# Tuning a nanobody against a Peptidase M15B domain

The target was a Peptidase M15B domain-containing protein from the Patescibacteria group, possibly a single domain of it, and the binder was a nanobody.

Target sequence: MFKALIATVLLSLISIPGYVEWNGPDPYPRVDWSGAVSELYPLVLDFEKKWGKPLYIRQVYRPSEYGAHLRSAWEIWRWMNGYSYTEGYLCEGFENHIDPEKIKNLSYFDRKFIESEAKKHAFWNWGTPPACRSDHGLGIAVDITPPKDWVQYKKWVDVGASVGLCHYIVGDRPHFAIAEYLPEGTDCKAL

Starting nanobody: EVQLVESGGGVVQPGGSLRLSCAASGSISDYFPMAWYRQAPGKQRELVALINGGGGASSADSVKGRFTISRVNAKDTVYLQMNSLRPEDTALYYCYMVLLEGGKVQKYWGQGTLVTVSS

Modelled complex:
């Protein structure tokens, strides 16, 4: 009886200097509550109740490894396309040293791989580097779709503050973090 | 445990500039918001500026446009660039950090660095 040895076709392993692999499901646009601190969800429910209309949650938990993955892929993609990029060690605690002398020799297949990552995330729509770490990596933050109307937006920020969710970063309009985990005296209504 | 060490304080003329540094030491598994506070003689301590792990920053109205907080991605170091200094900026400046350790909020303070703005 003949036993055929099935040769496993070994796919080319991606070995791109400074790139951080991500092999799990994408935390975004999936809303992942599993890494949130236990206080977060009740505060969001209180916010929704007091706001009186549905809140549309964009993002909650995003592991720092995923942040490092996005950052490394984005920087290499920008280098590949002649845009400004950041060289050196990007994300502390991850092996993501972007070195122009090493990435200048990327193979055709490595370049195509980075292009596929750029397409997956639509990197051409990103005007700033993806953050390596964030409040979302700590499980203390939630991104909520802001009202388009400025008067409603300001009221919405006030309601968040009243339940202990701080809008404290000007220019990051969806972002709230639990006041308890922020420095005392933080402006929870930053506009 | 984490230790915070400030440096860069000194004596400057009104309109001058200083750059404060705060280096965090110890094992830090994730980055939390870091902040600068200041306390002038006889006054309550006040928040001057903060920066989160993603680089999102804010500052008090009294220093807005003059002070800029930043951090270096590869280091546990935060900076406060202070420009257009005024006599009322004279204070002891403290670095501050909040961490979650074992499910509890932990707060760390530096010893402070003195900034004196005098004519």
């Amino acid at each position: 009886m003949f036993k055929a040895l099935i040769a496993t076709v070994l796919l080319s392993l991606i070995s791109i200097p400074g790139y951080v692999e991500w092999n799990g499901p994408d935390p975004y646009p999936r809303v992942d509550w599993s890494g949130a601190v236990s206080e977060l969800y009740p505060l969001v429910l209180d916010f929704e109740k007091k706001w009186g209309k549905p809140l549309y949650i964009r993002q909650v938990y995003r592991p720092s490894e995923y942040g490092a993955h996005l950052r490394s892929a984005w920087e290499i993609w920008r280098w590949m396309n002649g845009y400004s990029y950041t060289e050196g060690y990007l994300c502390e605690g991850f092996e993501n040293h972007i070195d122009p002398e090493k990435i200048k020799n990327l193979s055709y297949f490595d370049r195509k791989f980075i292009e596929s990552e750029a397409k997956k995330h639509a990197f051409w729509n990103w005007g700033t580097p993806p953050a390596c770490r964030s409040d979302h990596g700590l499980g203390i933050a939630v991104d909520i779709t802001p009202p388009k109307d400025w008067v409603q937006y300001k009221k919405w920020v006030d309601v968040g503050a009243s339940v202990g969710l701080c809008h404290y970063i000007v220019g990051d309009r969806p972002h709230f973090a639990i006041a308890e985990y922020l420095p005392e005296g933080t402006d929870c209504k930053a506009l | 445990e984490v230790q915070l060490v400030e440096s860069g304080g000194g004596v400057v003329q009104p309109g001058g500039s200083l750059r404060l540094s705060c280096a965090a030491s110890g094992s830090i598994s994730d980055y939390f918001p870091m902040a600068w506070y200041r306390q002038a003689p006889g006054k309550q301590r006040e928040l001057v500026a903060l920066i989160n792990g993603g680089g999102g920053a804010s500052s008090a109205d009294s220093v807005k446009g003059r002070f800029t907080i930043s951090r270096v991605n590869a280091k546990d170091t935060v900076y406060l660039q202070m420009n257009s200094l005024r006599p009322e900026d004279t204070a002891l400046y403290y670095c501050y950090m909040v961490l979650l350790e074992g499910g509890k909020v932990q707060k760390y303070w530096g010893q402070g660095t003195l900034v004196t703005v005098s004519s």

The site consisted mostly of loops. On one side, the target's R133 and L138 met the nanobody's first binding loop, CDR1, while target Y168 faced CDR2. On the other, the target stretch from Y181 to T186 lay against all three loops and the framework, with its P183 nestled among nonpolar and aromatic side chains.

Every structure and ranking here came from computer prediction, with nothing measured at the bench. Each variant was built on and compared with the incumbent, the best design up to that point. Residues are numbered sequentially along each chain, without an antibody numbering scheme.

## 1. S29->R and L50->T

Combining S29->R with L50->T ranked worse than the starting design. The new CDR1 arginine formed a salt bridge with target E92, but the bridge between binder D30 and target R133 disappeared. In CDR2, leucine had rested against target Y168, P183 and T186, whereas the shorter threonine reached only P183. Lost nonpolar contact was a plausible cost, though neither mutation was tested alone.

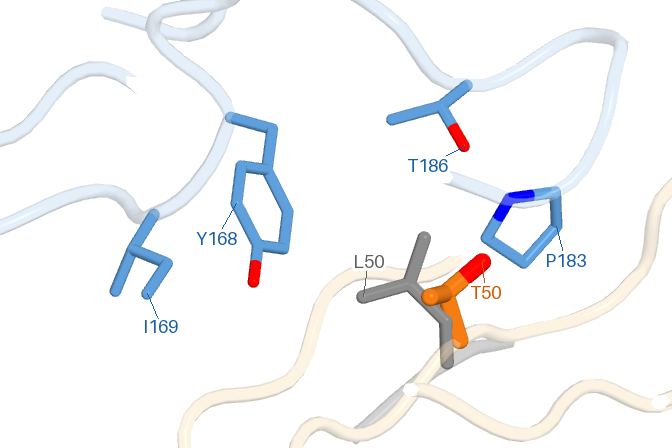
L50->T, with the old side chain in gray, the new one in orange, and target Y168, I169, P183 and T186 in blue. Each close-up shows one of several predicted models, with close polar atoms joined by dashes; the text counts only contacts that most of the models share.

## 2. D30->N, F32->I and S58->N

The variant carrying D30->N, F32->I and S58->N ranked better and became the incumbent. Binder positions 30 and 32 both stayed against target L138, although the neutral asparagine gave up the salt bridge to target R133. At position 58, serine had only grazed target Y168, and the longer asparagine hydrogen bonded to its backbone. That bond may have helped, but the credit belonged to the mutations as a set.

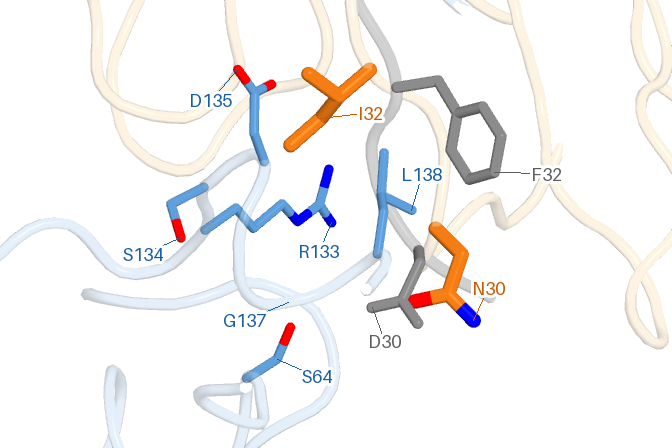
D30->N and F32->I beside target R133, S134, D135 and L138.

## 3. G53->S

G53->S left the ranking about where it was and was not kept. This CDR2 glycine had sat at the fringe of target R133 and S134. Serine made fuller contact with R133, but a small polar group against a flexible arginine apparently added little.

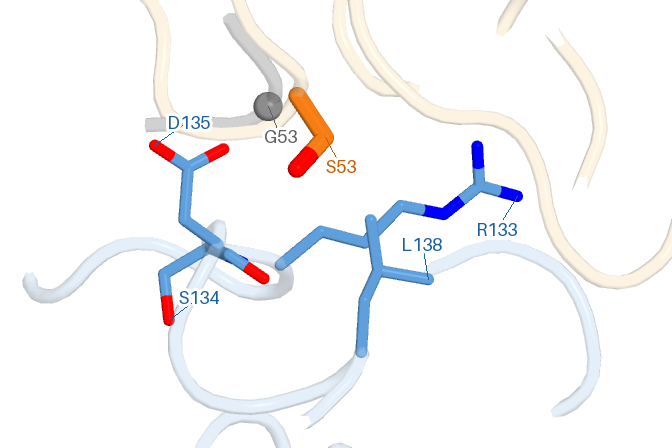
G53->S with target R133, S134, D135 and L138.

## 4. A57->T

With A57->T, the design ranked better, and the mutation was carried forward. The CDR2 alanine had brushed target I169, while threonine lightly touched target Y168, I169 and V170. Elsewhere, binder Y31 regained a contact with target R133 that had vanished in variant 2. These light contacts did not clearly explain the gain. Threonine's branched side chain favors an extended backbone, so it may have steadied this part of the loop.

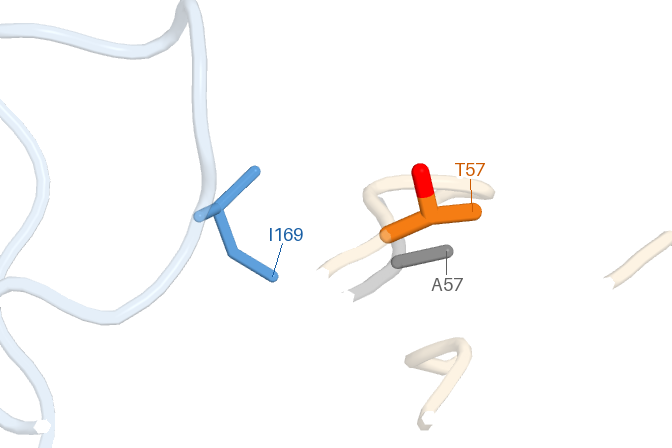
A57->T next to target I169.

## 5. G53->S

Tried on the new incumbent, G53->S ranked about the same and was set aside. Serine again leaned on target R133, this time adding a hydrogen bond to the backbone of target S134. Binder Y31 lost its own contact with that arginine, so gain and loss may have cancelled.

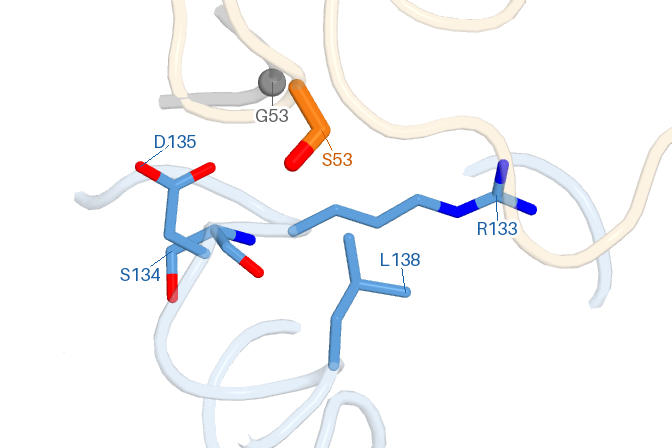
G53->S alongside target R133, S134, D135 and L138.

## 6. L50->G, G53->N and V105->L

Together, L50->G, G53->N and V105->L ranked far worse. The nanobody could not be placed reliably on the target, leaving no new contacts to interpret. In the incumbent, binder L50 had lain against target Y168 and T186, G53 near target R133 and S134, and V105 against target Y181. Removing the side chain at position 50 was a reasonable suspect, since variant 1 also shrank it and lost ground, but other mutations were present both times.

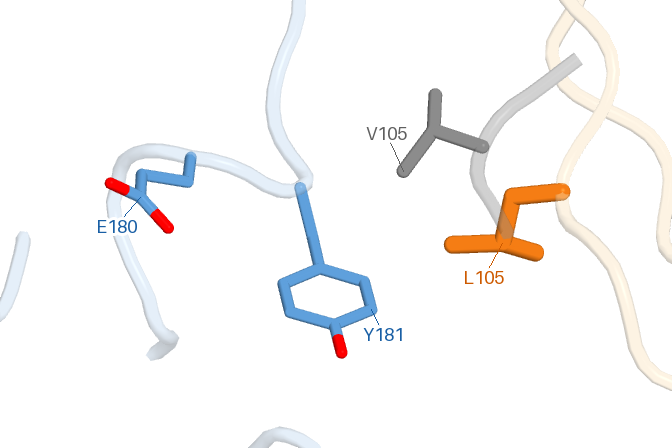
V105->L near target E180 and Y181, with the variant laid onto the earlier design's pose.

## 7. N30->E and T57->A

The pair N30->E and T57->A ranked worse. Glutamate made closer contact with target L138 than asparagine did in the incumbent, though it also brought a charge near a nonpolar side chain. Alanine withdrew from target Y168 and V170, keeping only a faint touch on I169. Because this undid the single mutation that had helped in variant 4, the loss of threonine was the likelier cause.

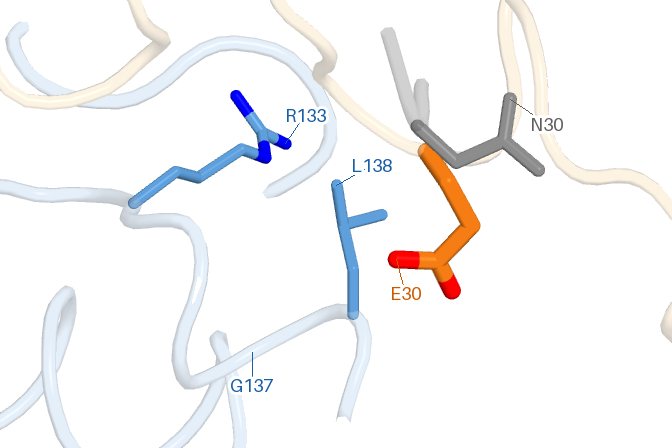
N30->E with target R133, G137 and L138.

## 8. I28->T

I28->T made no real difference to the ranking, and the incumbent stayed. A backbone hydrogen bond from this CDR1 position to target R133 gave way to a glancing contact. Neither that bond nor the larger nonpolar side chain seemed to matter much.

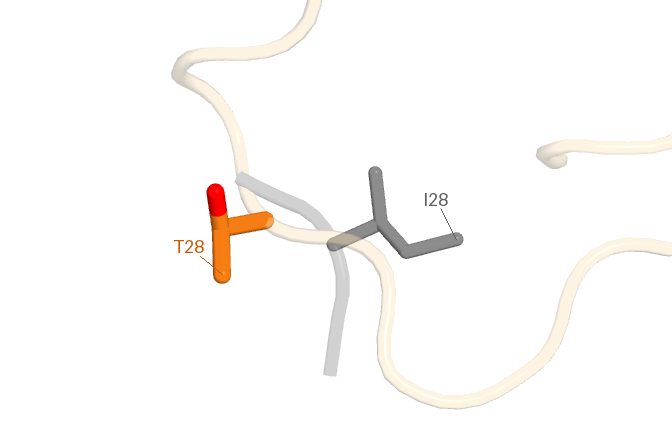
I28->T, with no target residue close enough to be drawn.

## 9. G54->Y and Y96->F

Introducing G54->Y and Y96->F produced a variant that ranked far worse. Binder G54 had shared a backbone-to-backbone hydrogen bond with target R133. Tyrosine lost it, instead lying against target S134, D172 and H175 and hydrogen bonding to D172. In CDR3, phenylalanine preserved position 96's contact with target P183, which binder V98 now also met and binder Y37 left.

The added contacts did not rescue the design. Glycine allows backbone shapes that other residues resist, so tyrosine may have distorted CDR2, although the missing hydroxyl at position 96 could also have contributed.

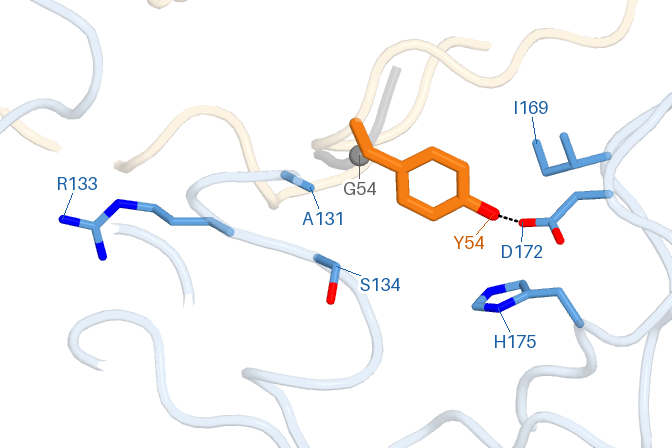
G54->Y among target R133, S134, D172 and H175.

## 10. G103->S and V105->I

G103->S with V105->I ranked level with the incumbent, and neither was retained. Serine lost the slight contact that glycine had made with target Y181. Isoleucine kept valine's place on that ring and extended to target E180. Meanwhile, binder N30 settled against target L138 and binder Y37 slipped off target P183. The CDR3 edge appeared to accept a somewhat larger side chain without clear benefit.

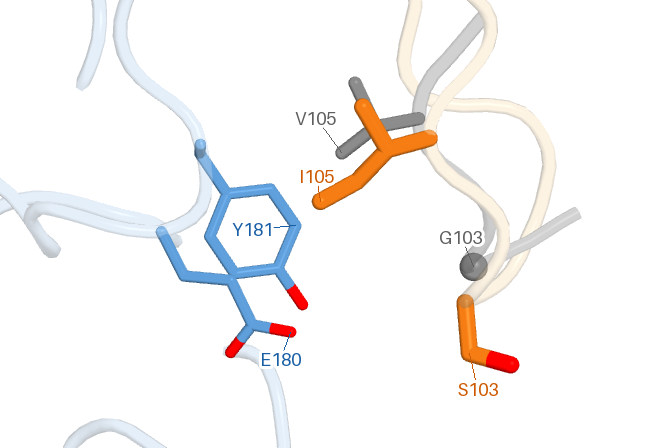
V105->I and G103->S near target E180 and Y181.

## 11. G103->K

After G103->K, the ranking was essentially unchanged, so glycine remained. A marginal contact with target Y181 was exchanged for an equally marginal one with target S38. Lysine found no salt bridge, and its tolerance here, like that of serine, suggested a position facing mostly solvent.

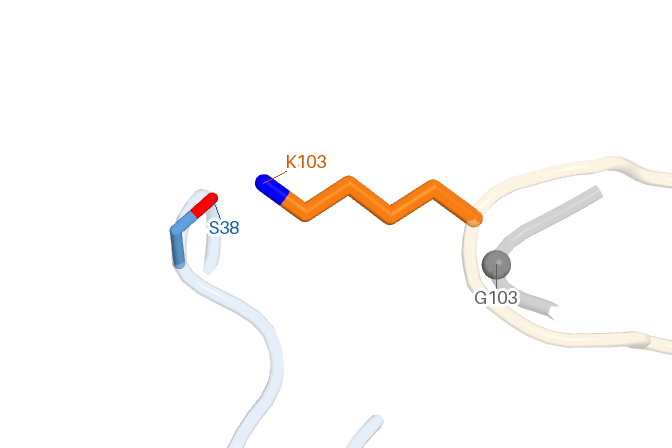
G103->K beside target S38.

## 12. N58->Y and V98->I

The variant with N58->Y and V98->I ranked far worse. No trustworthy arrangement of the complex emerged, so only the old contacts offered clues. Binder N58 had hydrogen bonded to the backbone of target Y168, a geometry that a bulky ring would struggle to reproduce. Binder V98 had sat loosely by target Y181 and P183, where isoleucine might have fitted awkwardly. Either mutation, or both, could have been responsible.

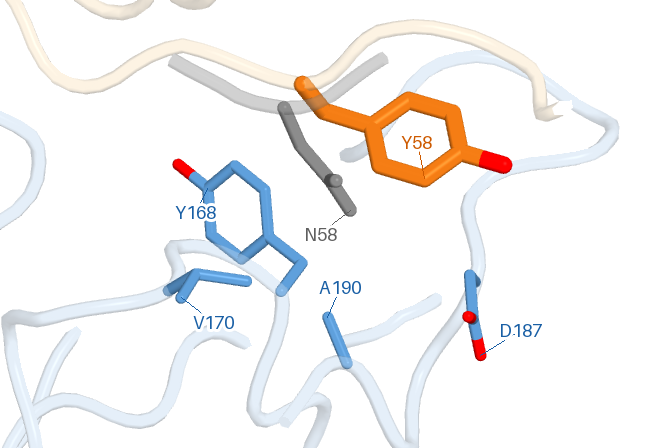
N58->Y with target Y168, V170, D187 and A190.

## 13. G53->D

On its own, G53->D ranked worse. Where glycine had hardly reached target R133, aspartate pressed against it and formed a salt bridge. However, neighboring binder G54 lost its backbone hydrogen bond to the same arginine. An exposed salt bridge competes with water and often yields little, so this was probably a poor trade. Serine at position 53 had left both the backbone bond and the ranking intact.

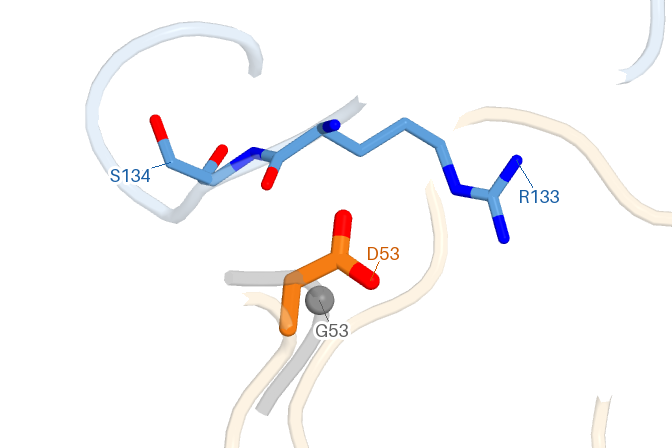
G53->D next to target R133 and S134.

## 14. P33->V and L100->F

P33->V and L100->F together ranked better, giving a new incumbent. Valine took over proline's contact with target P183. In CDR3, leucine had touched target L138 and Y181, and phenylalanine kept both while reaching target V37 and I140. Other contacts appeared too: binder N30 with target L138, binder N58 with target V170, and binder V98 with target P183.

A broad aromatic ring suits such a hydrophobic patch, making fuller coverage an attractive explanation. Replacing proline could also have let CDR1 settle differently, and the two effects were not separated.

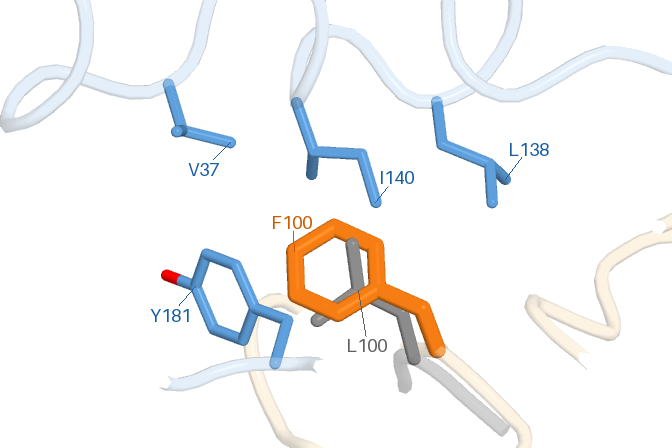
L100->F with target V37, L138, I140 and Y181.

## 15. Y31->F and G53->S

Pairing Y31->F with G53->S ranked about the same, and the incumbent held. Tyrosine had lain against target R133, whereas phenylalanine merely skimmed target L138. Serine hovered near target R133, S134 and D135. Binder N52 gained contact with target Y168, but binder D76 lost a salt bridge to target R133 and binder F100 drew away from target L138. The interface seemed able to absorb these small rearrangements.

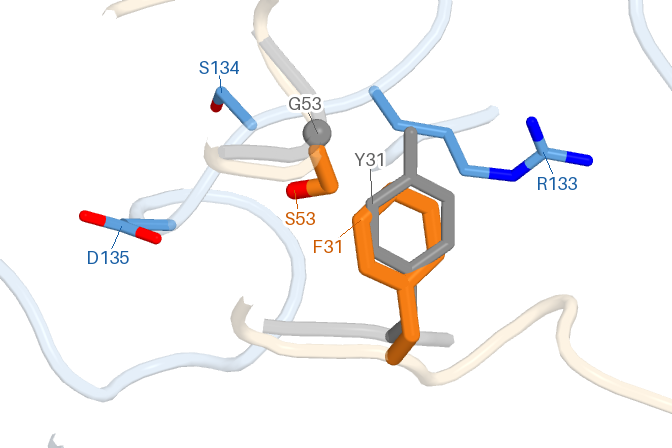
Y31->F and G53->S beside target R133, S134 and D135.

## 16. G56->L

G56->L ranked worse and was dropped. Leucine made firm contact with target I169, which glycine had only approached. At the same time, binder N52 lost its contact with that isoleucine, binder T57 lost a backbone-to-backbone hydrogen bond with target V170, and binder N30 left target L138. As in variant 13, a new side chain in CDR2 appeared to win its contact at the expense of a neighbor's backbone bond.

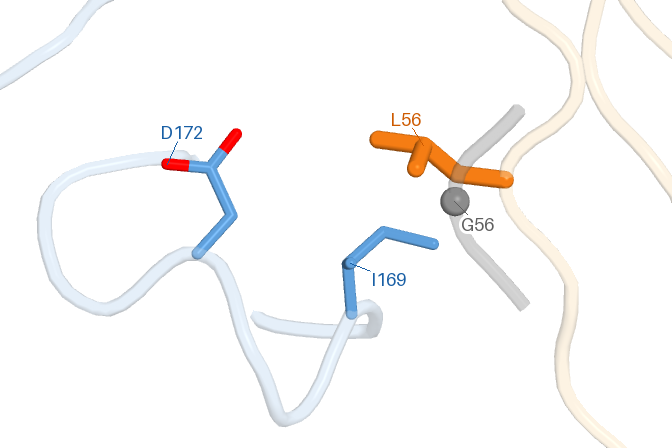
G56->L near target I169 and D172.

## 17. G53->S

Applied alone to this incumbent, G53->S again ranked about even and was not adopted. Serine widened glycine's faint contact with target R133 to include S134 and D135. Binder N52 gained contact with target Y168, and binder D76 lost its salt bridge to target R133. Both shifts had occurred in variant 15, suggesting that serine caused them there and that Y31->F had little effect on the ranking.

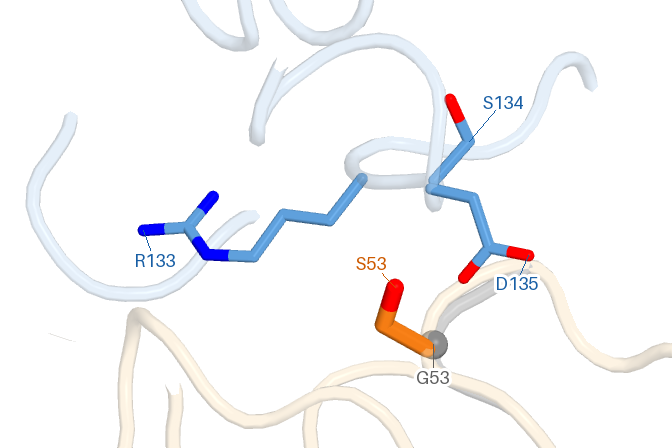
G53->S with target R133, S134 and D135.

## The resulting design

The best design overall was variant 14, which carried D30->N, F32->I, P33->V, A57->T, S58->N and L100->F. It ranked far better than the start, and its interface was predicted with confidence.

Final nanobody: EVQLVESGGGVVQPGGSLRLSCAASGSISNYIVMAWYRQAPGKQRELVALINGGGGTNSADSVKGRFTISRVNAKDTVYLQMNSLRPEDTALYYCYMVLFEGGKVQKYWGQGTLVTVSS

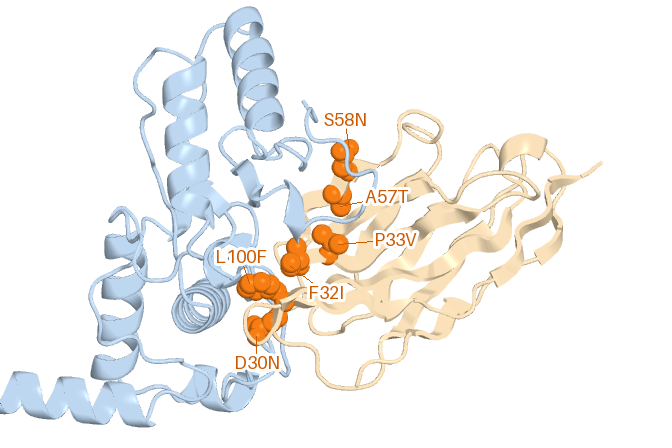
The whole final complex, with the target in pale blue, the binder in pale orange, and side chains that differ from the start as orange spheres.

## What this target wants from a binder

The predictions favored nonpolar coverage of two target surfaces. The patch formed by V37, L138, I140 and Y181 was served by an aromatic ring at binder position 100, with branched aliphatic residues at 32 and 105. Target P183 sat among binder valines at 33 and 98 and tyrosines at 37 and 96. Nearby, binder L47 covered target G185 and T186, and binder L50 lay on target Y168.

In CDR2, the favored designs relied on well-placed hydrogen bonds: binder G54 to the backbone of target R133, binder T57 to the backbone of target V170, and binder N52 and N58 to target Y168. That pointed to glycine at 54 and 56, glycine or serine at 53, and modest polar side chains at 52, 57 and 58. Only A57->T improved the ranking as a lone mutation, while the other gains came in groups.

The predictions argued against aspartate at binder position 53 and leucine at 56 and, less conclusively, against shrinking L50 or placing tyrosine at 54 or 58. Binder positions 28, 31 and 103 tolerated the changes tried, and neither variant that introduced a salt bridge ranked better. Overall, the predictions favored filling the hydrophobic patch while leaving CDR2's backbone hydrogen bonds undisturbed.